Researcher: Which surface of the target does the binder cover? The target is a winged helix-turn-helix domain-containing protein from Blautia, possibly just one domain of it, and the binder is an antibody Fv.

Target sequence: MDKTLLKEQEPMRIGELYIQSEQHKVLKRDQEVRLTNIEFRILYVLALHQGSILSKEQIYNFVWNGEYLRDDSNITSHIRRLRKKIEDDPSRPEYIQTVRGVGYRMNMVKKE

Starting Fv: VH: QVQLQQSGAELVRPGTSVKISCKASGYNVTQRFIGWVKQRPGHGLEWIGDIHLKEGLTNYNEKFKGKATLTADTSSSTAYMQLSSLTSEDSAVYFCATGNPPHEYWGQGTTLTVSS VL: DIQMTQSSSSFSVSLGDRTTITCKASEDIIKFLAWFQQKPGNAPRLLISGASTLQTGVPSRFSGSGSGKDYTLSITSLQTEDVATYYCQQYLRPPYTFGGGTKLEIK

Structure prediction before any mutation:
Amino acid sequence: MDKTLLKEQEPMRIGELYIQSEQHKVLKRDQEVRLTNIEFRILYVLALHQGSILSKEQIYNFVWNGEYLRDDSNITSHIRRLRKKIEDDPSRPEYIQTVRGVGYRMNMVKKE
Amino acid sequence: QVQLQQSGAELVRPGTSVKISCKASGYNVTQRFIGWVKQRPGHGLEWIGDIHLKEGLTNYNEKFKGKATLTADTSSSTAYMQLSSLTSEDSAVYFCATGNPPHEYWGQGTTLTVSS
Amino acid sequence: DIQMTQSSSSFSVSLGDRTTITCKASEDIIKFLAWFQQKPGNAPRLLISGASTLQTGVPSRFSGSGSGKDYTLSITSLQTEDVATYYCQQYLRPPYTFGGGTKLEIK
Repeated sequence: MDKTLLKEQEPMRIGELYIQSEQHKVLKRDQEVRLTNIEFRILYVLALHQGSILSKEQIYNFVWNGEYLRDDSNITSHIRRLRKKIEDDPSRPEYIQTVRGVGYRMNMVKKE
Repeated sequence: QVQLQQSGAELVRPGTSVKISCKASGYNVTQRFIGWVKQRPGHGLEWIGDIHLKEGLTNYNEKFKGKATLTADTSSSTAYMQLSSLTSEDSAVYFCATGNPPHEYWGQGTTLTVSS
Repeated sequence: DIQMTQSSSSFSVSLGDRTTITCKASEDIIKFLAWFQQKPGNAPRLLISGASTLQTGVPSRFSGSGSGKDYTLSITSLQTEDVATYYCQQYLRPPYTFGGGTKLEIK
């Protein structure tokens, strides 16, 4: 994993999430949430684009540094596992919204 | 491979609107975002926004909200940009490009001249 | 917004020389940087993505490097067809901003 890709970014706050890109660390309500590297990168790119719709290809390019591999079409699986870790109710997500037929969006979650 | 073909040059009066088209052809183009870029002499390049050809969903540069409106016709694989309340500041060459940065494919450009 | 600065607006160079064009971002863009070539009357052409990945069909005399905030485009053995304006663009996050451009001219 190449941690230099995320170096020297300011921490991000979205709703109850605190995303520390240099440490690959996410806190929810001040409790650490342990993410895989792929899950963190997906969360981070969605957070960087908060309110904007990202295609699966855009997410893929960010996570794999511009190499789109069709065998890694498991973005949906990673999103599902990510939701289980950060959403209070994964079946009614408040952070990561599916935009059917297009991709995903980080919702404009109100600050605490 | 993708090709983008834009509509021709426009000469229009201040205060009017204009609609520029960008027809996409190639593999899986309806699943793509099409972006729009403004180039004024001496001002470089400015990203305006993008639109998903199939779903019509848009992302805008805040600077261009209210000036530019992006629409799409999925059946013809064509994106449109409407520019409203035209002034001389809107005189520029406008490009469409694949909306997934980096912008790999570009249209040929549409020159807009706003003149009284 | 992330500001992209190309400090030189133009260079005069001799054929066959090496030249370097620089681009500075206002914050760390983590190599989400593209380089474009534009000749008068034409659309921009993508040369480099990811700061250093050469696009298909681009001559190998072009190369890109950099990290953090500081990026360079290098052209070795300059050819007449390389006379153009060169733009950088960050694509870490929207709005996807461009540098002001650097025009190469022949001495």

Modeller: It covers a patch of helices and loops with an adjoining strand. The heavy chain (HC) lies over target S52, I53, S55, E57, Q58 and V102, while the light chain (LC) meets L48, H49, F62 and the N-terminal stretch. Numbering is sequential along each chain, rather than following an antibody scheme. Every structure and binding outcome here is computed, and none is measured. Each design is compared with the parent sequence, meaning the best one so far.

Researcher: Would HC N59->I help or hurt the interaction with the target?

Modeller: It is predicted to hurt. HC N59, in CDR-H2, rests against target S52 and hydrogen-bonds to the backbone of I53. With isoleucine, the Fv has no reliable placement. A hydrocarbon side chain cannot make that bond, which probably explains the loss.

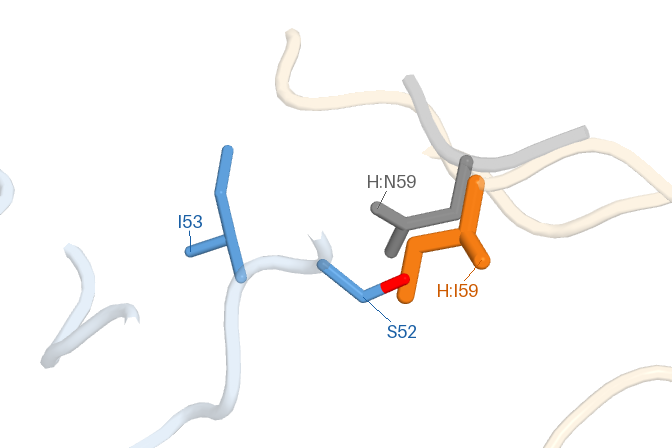
HC N59->I overlaid on the parent pose near target S52 and I53, with the old side chain gray, the new one orange and target residues blue. The close-ups each come from a single predicted structure, whose polar contacts are dashed; only those that persist from model to model count as bonds in the text.

Researcher: Does LC P94->E lose or gain affinity relative to the parent sequence?

Modeller: It loses a great deal of predicted affinity. The proline in CDR-L3 sits against target H49, and the glutamate design finds no convincing binding position. A flexible, charged side chain may be a poor replacement for a ring that both touches the target and restrains the loop.

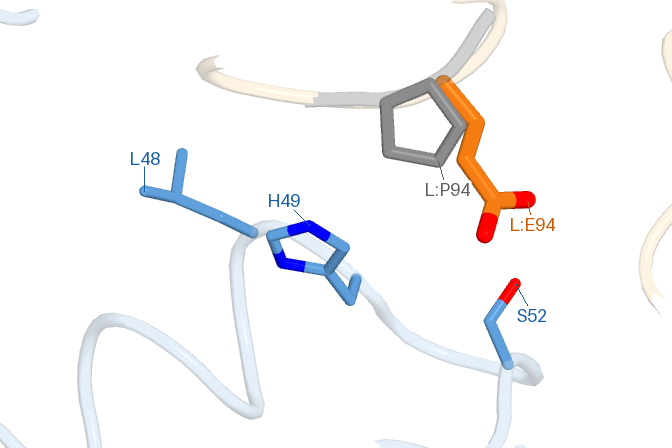
LC P94->E overlaid on the parent pose near target L48, H49 and S52.

Researcher: Should HC N100->H bind worse than the parent sequence?

Modeller: Yes, it is expected to bind worse. HC N100, in CDR-H3, hydrogen-bonds to target E57 and leans on Q58. With histidine, the binding arrangement becomes uncertain. Histidine can also form hydrogen bonds, so its larger, rigid ring may simply be hard to accommodate beside this helix.

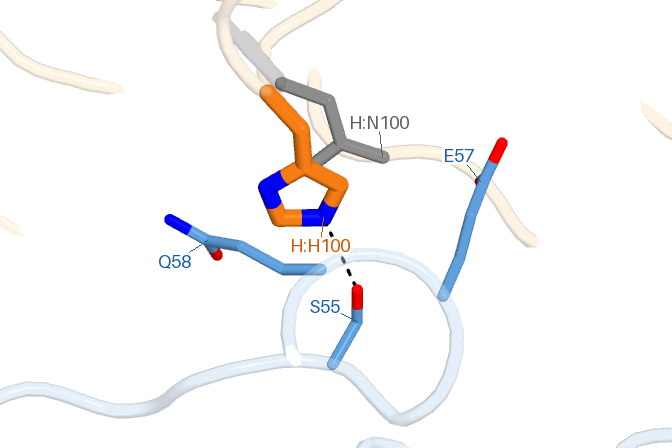
HC N100->H with target S55, E57 and Q58.

Researcher: Would LC P94->S help or hurt?

Modeller: It hurts badly in the prediction. The proline's contact with target H49 again gives way to an unresolved placement. Serine is small and neutral, so glutamate's charge and length cannot be the whole explanation here. Both substitutions remove the ring, suggesting that its packing or its hold on the backbone matters.

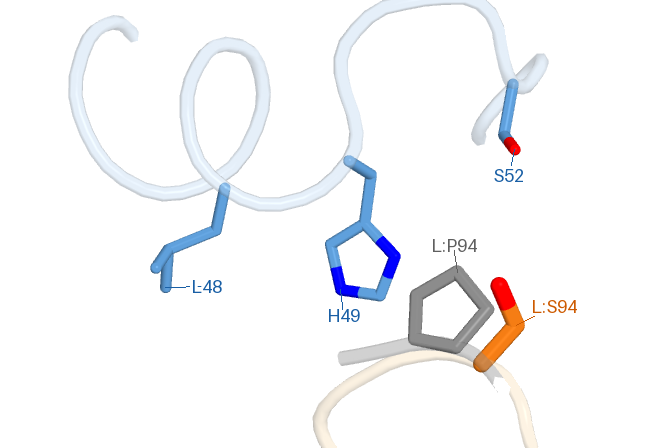
LC P94->S with target L48, H49 and S52.

Researcher: Is affinity gained or lost with HC Y27->I?

Modeller: Neither, as modelled. This CDR-H1 position makes no lasting contact with the target as either tyrosine or isoleucine, so there is apparently little at stake. The parent sequence keeps its tyrosine.

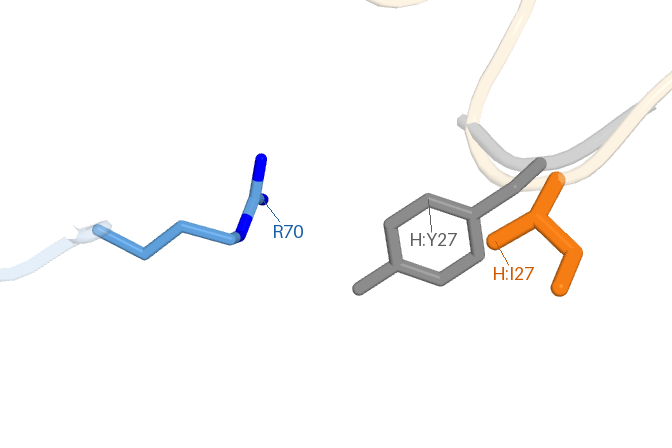
HC Y27->I with target R70.

Researcher: Should we expect weaker binding from LC F32->L?

Modeller: Yes, far weaker. LC F32, in CDR-L1, lies against target F62, and the leucine design has no dependable docking position. Leucine is still hydrophobic, but it probably lacks the reach and flat face needed to meet the target's aromatic ring.

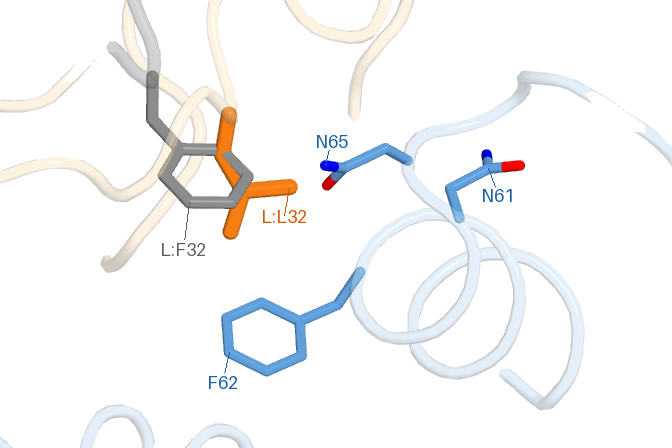
LC F32->L with target N61, F62 and N65.

Researcher: Does HC L57->G help or hurt the interaction?

Modeller: The prediction is that it hurts. HC L57, in CDR-H2, presses against target I53, and with glycine the complex is no longer confidently placed. Removing the side chain takes away a hydrophobic partner for that isoleucine and may also loosen the loop.

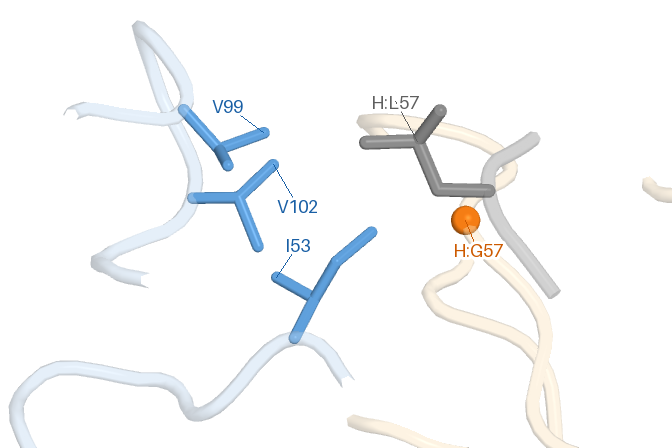
HC L57->G overlaid on the parent pose near target I53, V99 and V102.

Researcher: Does LC F32->Y lose or gain affinity?

Modeller: It gains predicted affinity. Tyrosine keeps the packing against target F62, adds a hydrogen bond to that residue's backbone and also touches N65. Target N65 picks up hydrogen bonds from LC Y91 and the backbone of LC K31. The added hydroxyl seems to anchor a ring that already fits, helping its neighbours engage. This design becomes the parent sequence.

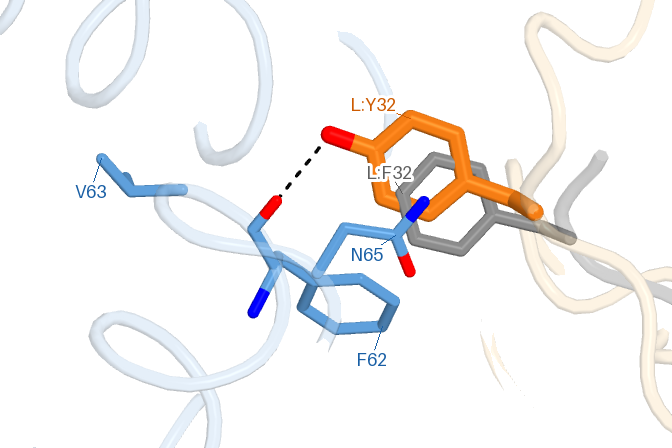
LC F32->Y with target F62, V63 and N65.

Researcher: Should LC G50->N bind worse than that parent sequence?

Modeller: No, it is expected to bind about as well. Glycine in CDR-L2 only grazes target N65, whereas asparagine rests on it and hydrogen-bonds to its backbone. However, N65 loses its bond to LC K31 and its packing with LC Y32, and HC L57 leaves target V102. The gains and losses may cancel, and glycine stays.

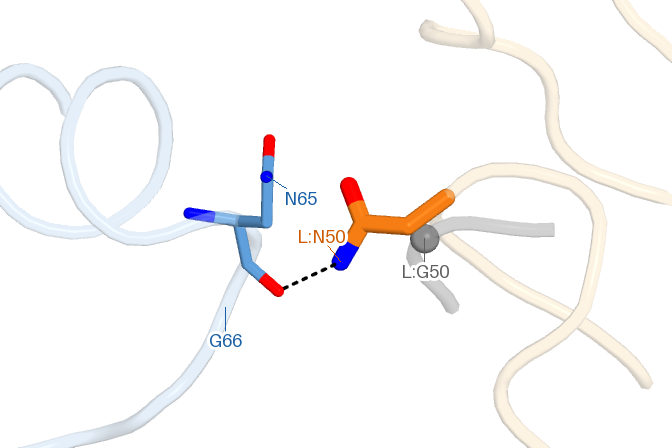
LC G50->N with target N65 and G66.

Researcher: Would LC Y96->Q help or hurt?

Modeller: Neither, really, in the prediction. The CDR-L3 tyrosine lies against target H49 and hydrogen-bonds to H49 and Q58, while glutamine holds no persistent contact. The contacts do not explain why that costs so little. Tyrosine is retained.

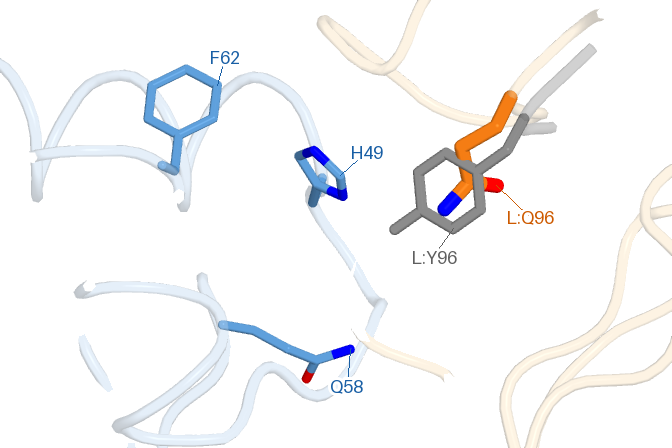
LC Y96->Q with target H49, Q58 and F62.

Researcher: Does affinity rise or fall with LC T53->M?

Modeller: Predicted affinity stays about level. Threonine in CDR-L2 just brushes target G66, and the longer methionine settles against it. A loop glycine offers little surface to bury, which may be why the contact adds so little. The substitution is not carried forward.

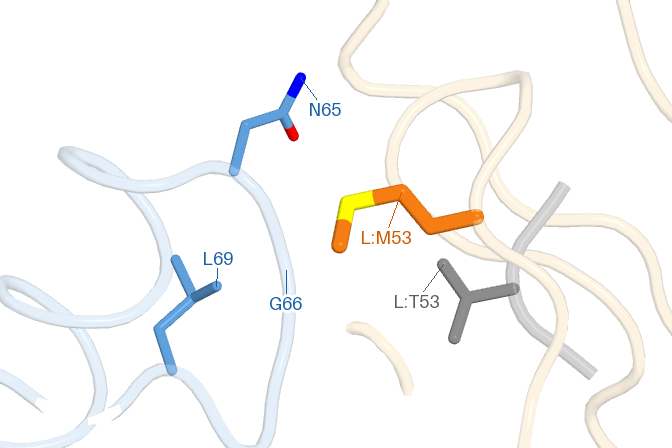
LC T53->M with target N65, G66 and L69.

Researcher: Should HC F33->Y bind worse than the parent sequence?

Modeller: Yes, it is predicted to bind much worse. HC F33, in CDR-H1, nestles against target I53, S55 and V102, but with tyrosine no trustworthy arrangement emerges. The hydroxyl may be crowded or buried without a partner in this largely nonpolar spot. The same chemical change helps at LC 32, where it finds a backbone partner.

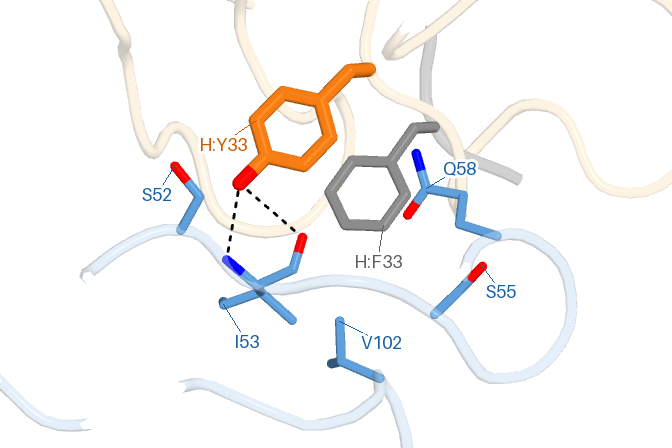
HC F33->Y with target S52, I53, S55, Q58 and V102.

Researcher: Would LC D28->S help or hurt?

Modeller: It is predicted to help. In the current parent sequence, this CDR-L1 aspartate has no stable target contact. Serine hydrogen-bonds to target Q9 through both its side chain and its backbone. Removing the negative charge may also help, since the aspartate lies near target E8 in the starting design. The new parent sequence carries LC F32->Y + LC D28->S.

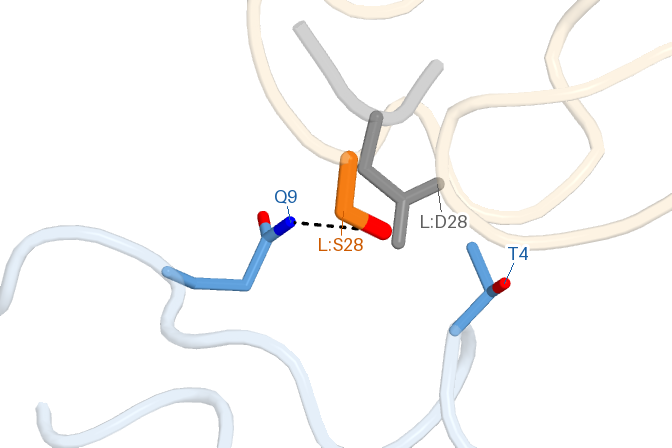
LC D28->S with target T4 and Q9.

Researcher: Does LC L92->F lose or gain affinity?

Modeller: The model shows no clear gain or loss. Leucine in CDR-L3 touches target L48, and phenylalanine extends that contact to Y44, while HC L57 loses touch with target V102. This hydrophobic patch appears to accept either side chain without rewarding the extra size. Leucine stays.

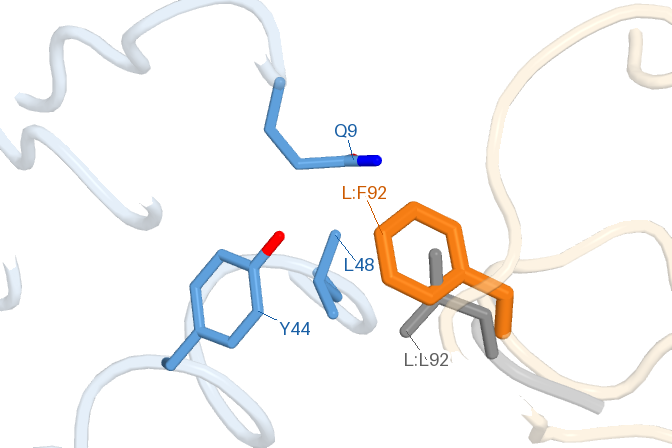
LC L92->F with target Q9, Y44 and L48.

Researcher: Should we expect HC N100->G to bind worse?

Modeller: No, it is expected to bind far better. In this parent sequence the asparagine only packs against target Q58, whereas glycine hydrogen-bonds to Q58 through its backbone. HC E55 gains contact with target G101, although HC L57 leaves target V102 and LC S28 loses its backbone bond to target Q9. Together with the histidine result, this suggests a tight spot where less bulk lets the main chain approach. The glycine joins the parent sequence.

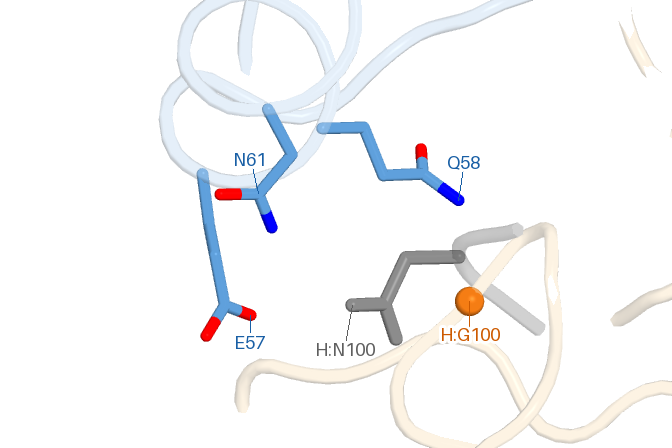
HC N100->G with target E57, Q58 and N61.

Researcher: Would LC Y32->W help or hurt?

Modeller: It hurts severely, according to the prediction. Tryptophan still meets target F62 and reaches V45 and L48, but gives up tyrosine's bond to the F62 backbone and its contact with N65. LC K31 also loses its bond to target N65, LC Y91 its packing there, and LC Y96 its contact with target F62. The larger ring apparently disrupts a network that new hydrophobic contacts cannot replace.

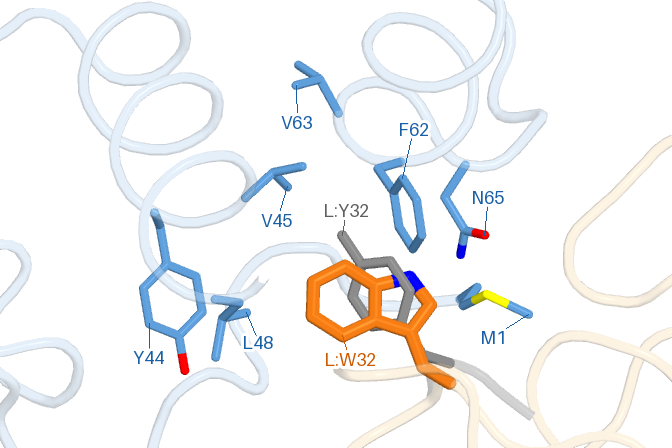
LC Y32->W with target residues including V45, L48, F62 and N65.

Researcher: Is affinity gained or lost with LC I29->V?

Modeller: Neither, by the computed comparison. Isoleucine in CDR-L1 scarcely reaches target Q9, and valine makes no consistent contact, though LC S28 regains its backbone bond to Q9. Trimming such a marginal side chain seems to matter little, and isoleucine remains.

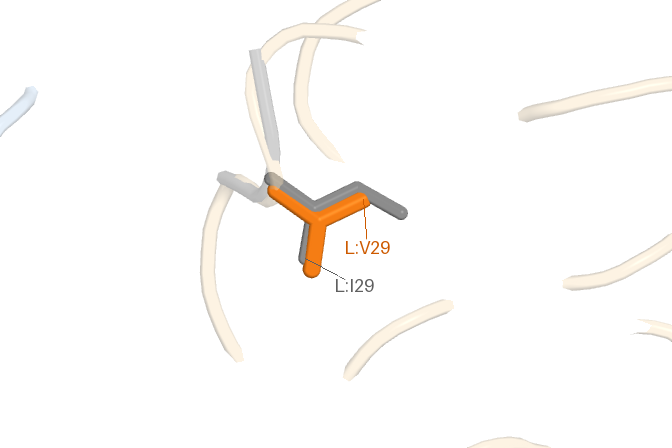
LC I29->V, with no target residue close enough to be drawn.

Researcher: Should LC Y91->K bind worse than the parent sequence?

Modeller: Yes, far worse in the prediction. The CDR-L3 tyrosine lies against target F62 and N65 and hydrogen-bonds to N65, while lysine keeps no firm contact. Across the interface, HC R32 loses a salt bridge with target E57, HC F33 leaves I53, and HC E55 leaves G101. New contacts from HC L57 to target V102 and LC L92 to target F62 do not compensate. Replacing the ring with a flexible, charged chain probably shifts how the whole Fv sits.

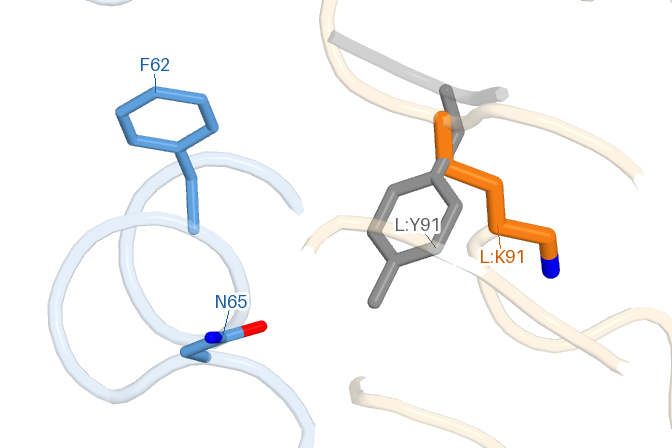
LC Y91->K with target F62 and N65.

Researcher: Which design is best overall?

Modeller: It is LC F32->Y + LC D28->S + HC N100->G, which has a confidently modelled interface and is predicted to bind far better than the starting design.

Final Fv: VH: QVQLQQSGAELVRPGTSVKISCKASGYNVTQRFIGWVKQRPGHGLEWIGDIHLKEGLTNYNEKFKGKATLTADTSSSTAYMQLSSLTSEDSAVYFCATGGPPHEYWGQGTTLTVSS VL: DIQMTQSSSSFSVSLGDRTTITCKASESIIKYLAWFQQKPGNAPRLLISGASTLQTGVPSRFSGSGSGKDYTLSITSLQTEDVATYYCQQYLRPPYTFGGGTKLEIK

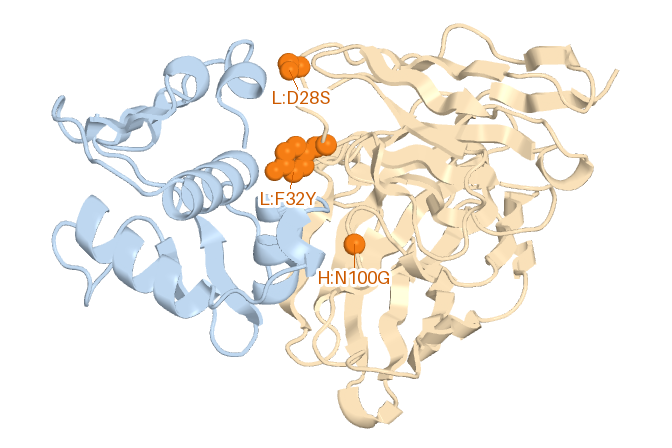
The whole final complex, with the target pale blue, the binder pale orange and the side chains that differ from the start shown as orange spheres.

Researcher: What does this target want from a binder?

Modeller: Around target F62 and N65, the predictions favor tyrosines at LC 32 and LC 91, combining ring packing with hydrogen bonds. Around target I53 and V102, they favor nonpolar side chains, phenylalanine at HC 33 and leucine at HC 57, with asparagine at HC 59 bonding to the I53 backbone. They also favor glycine at HC 100 beside target Q58, proline at LC 94 against target H49, and a small, neutral serine at LC 28 for target Q9.

The predictions argue against leucine or tryptophan at LC 32, lysine at LC 91, a hydroxyl on HC F33, extra bulk at HC 100, and giving up HC L57, HC N59 or LC P94. Added contacts at LC 50, 53 and 92 bring no clear predicted benefit. What they favor is a close fit, with polar groups placed where the target offers a partner.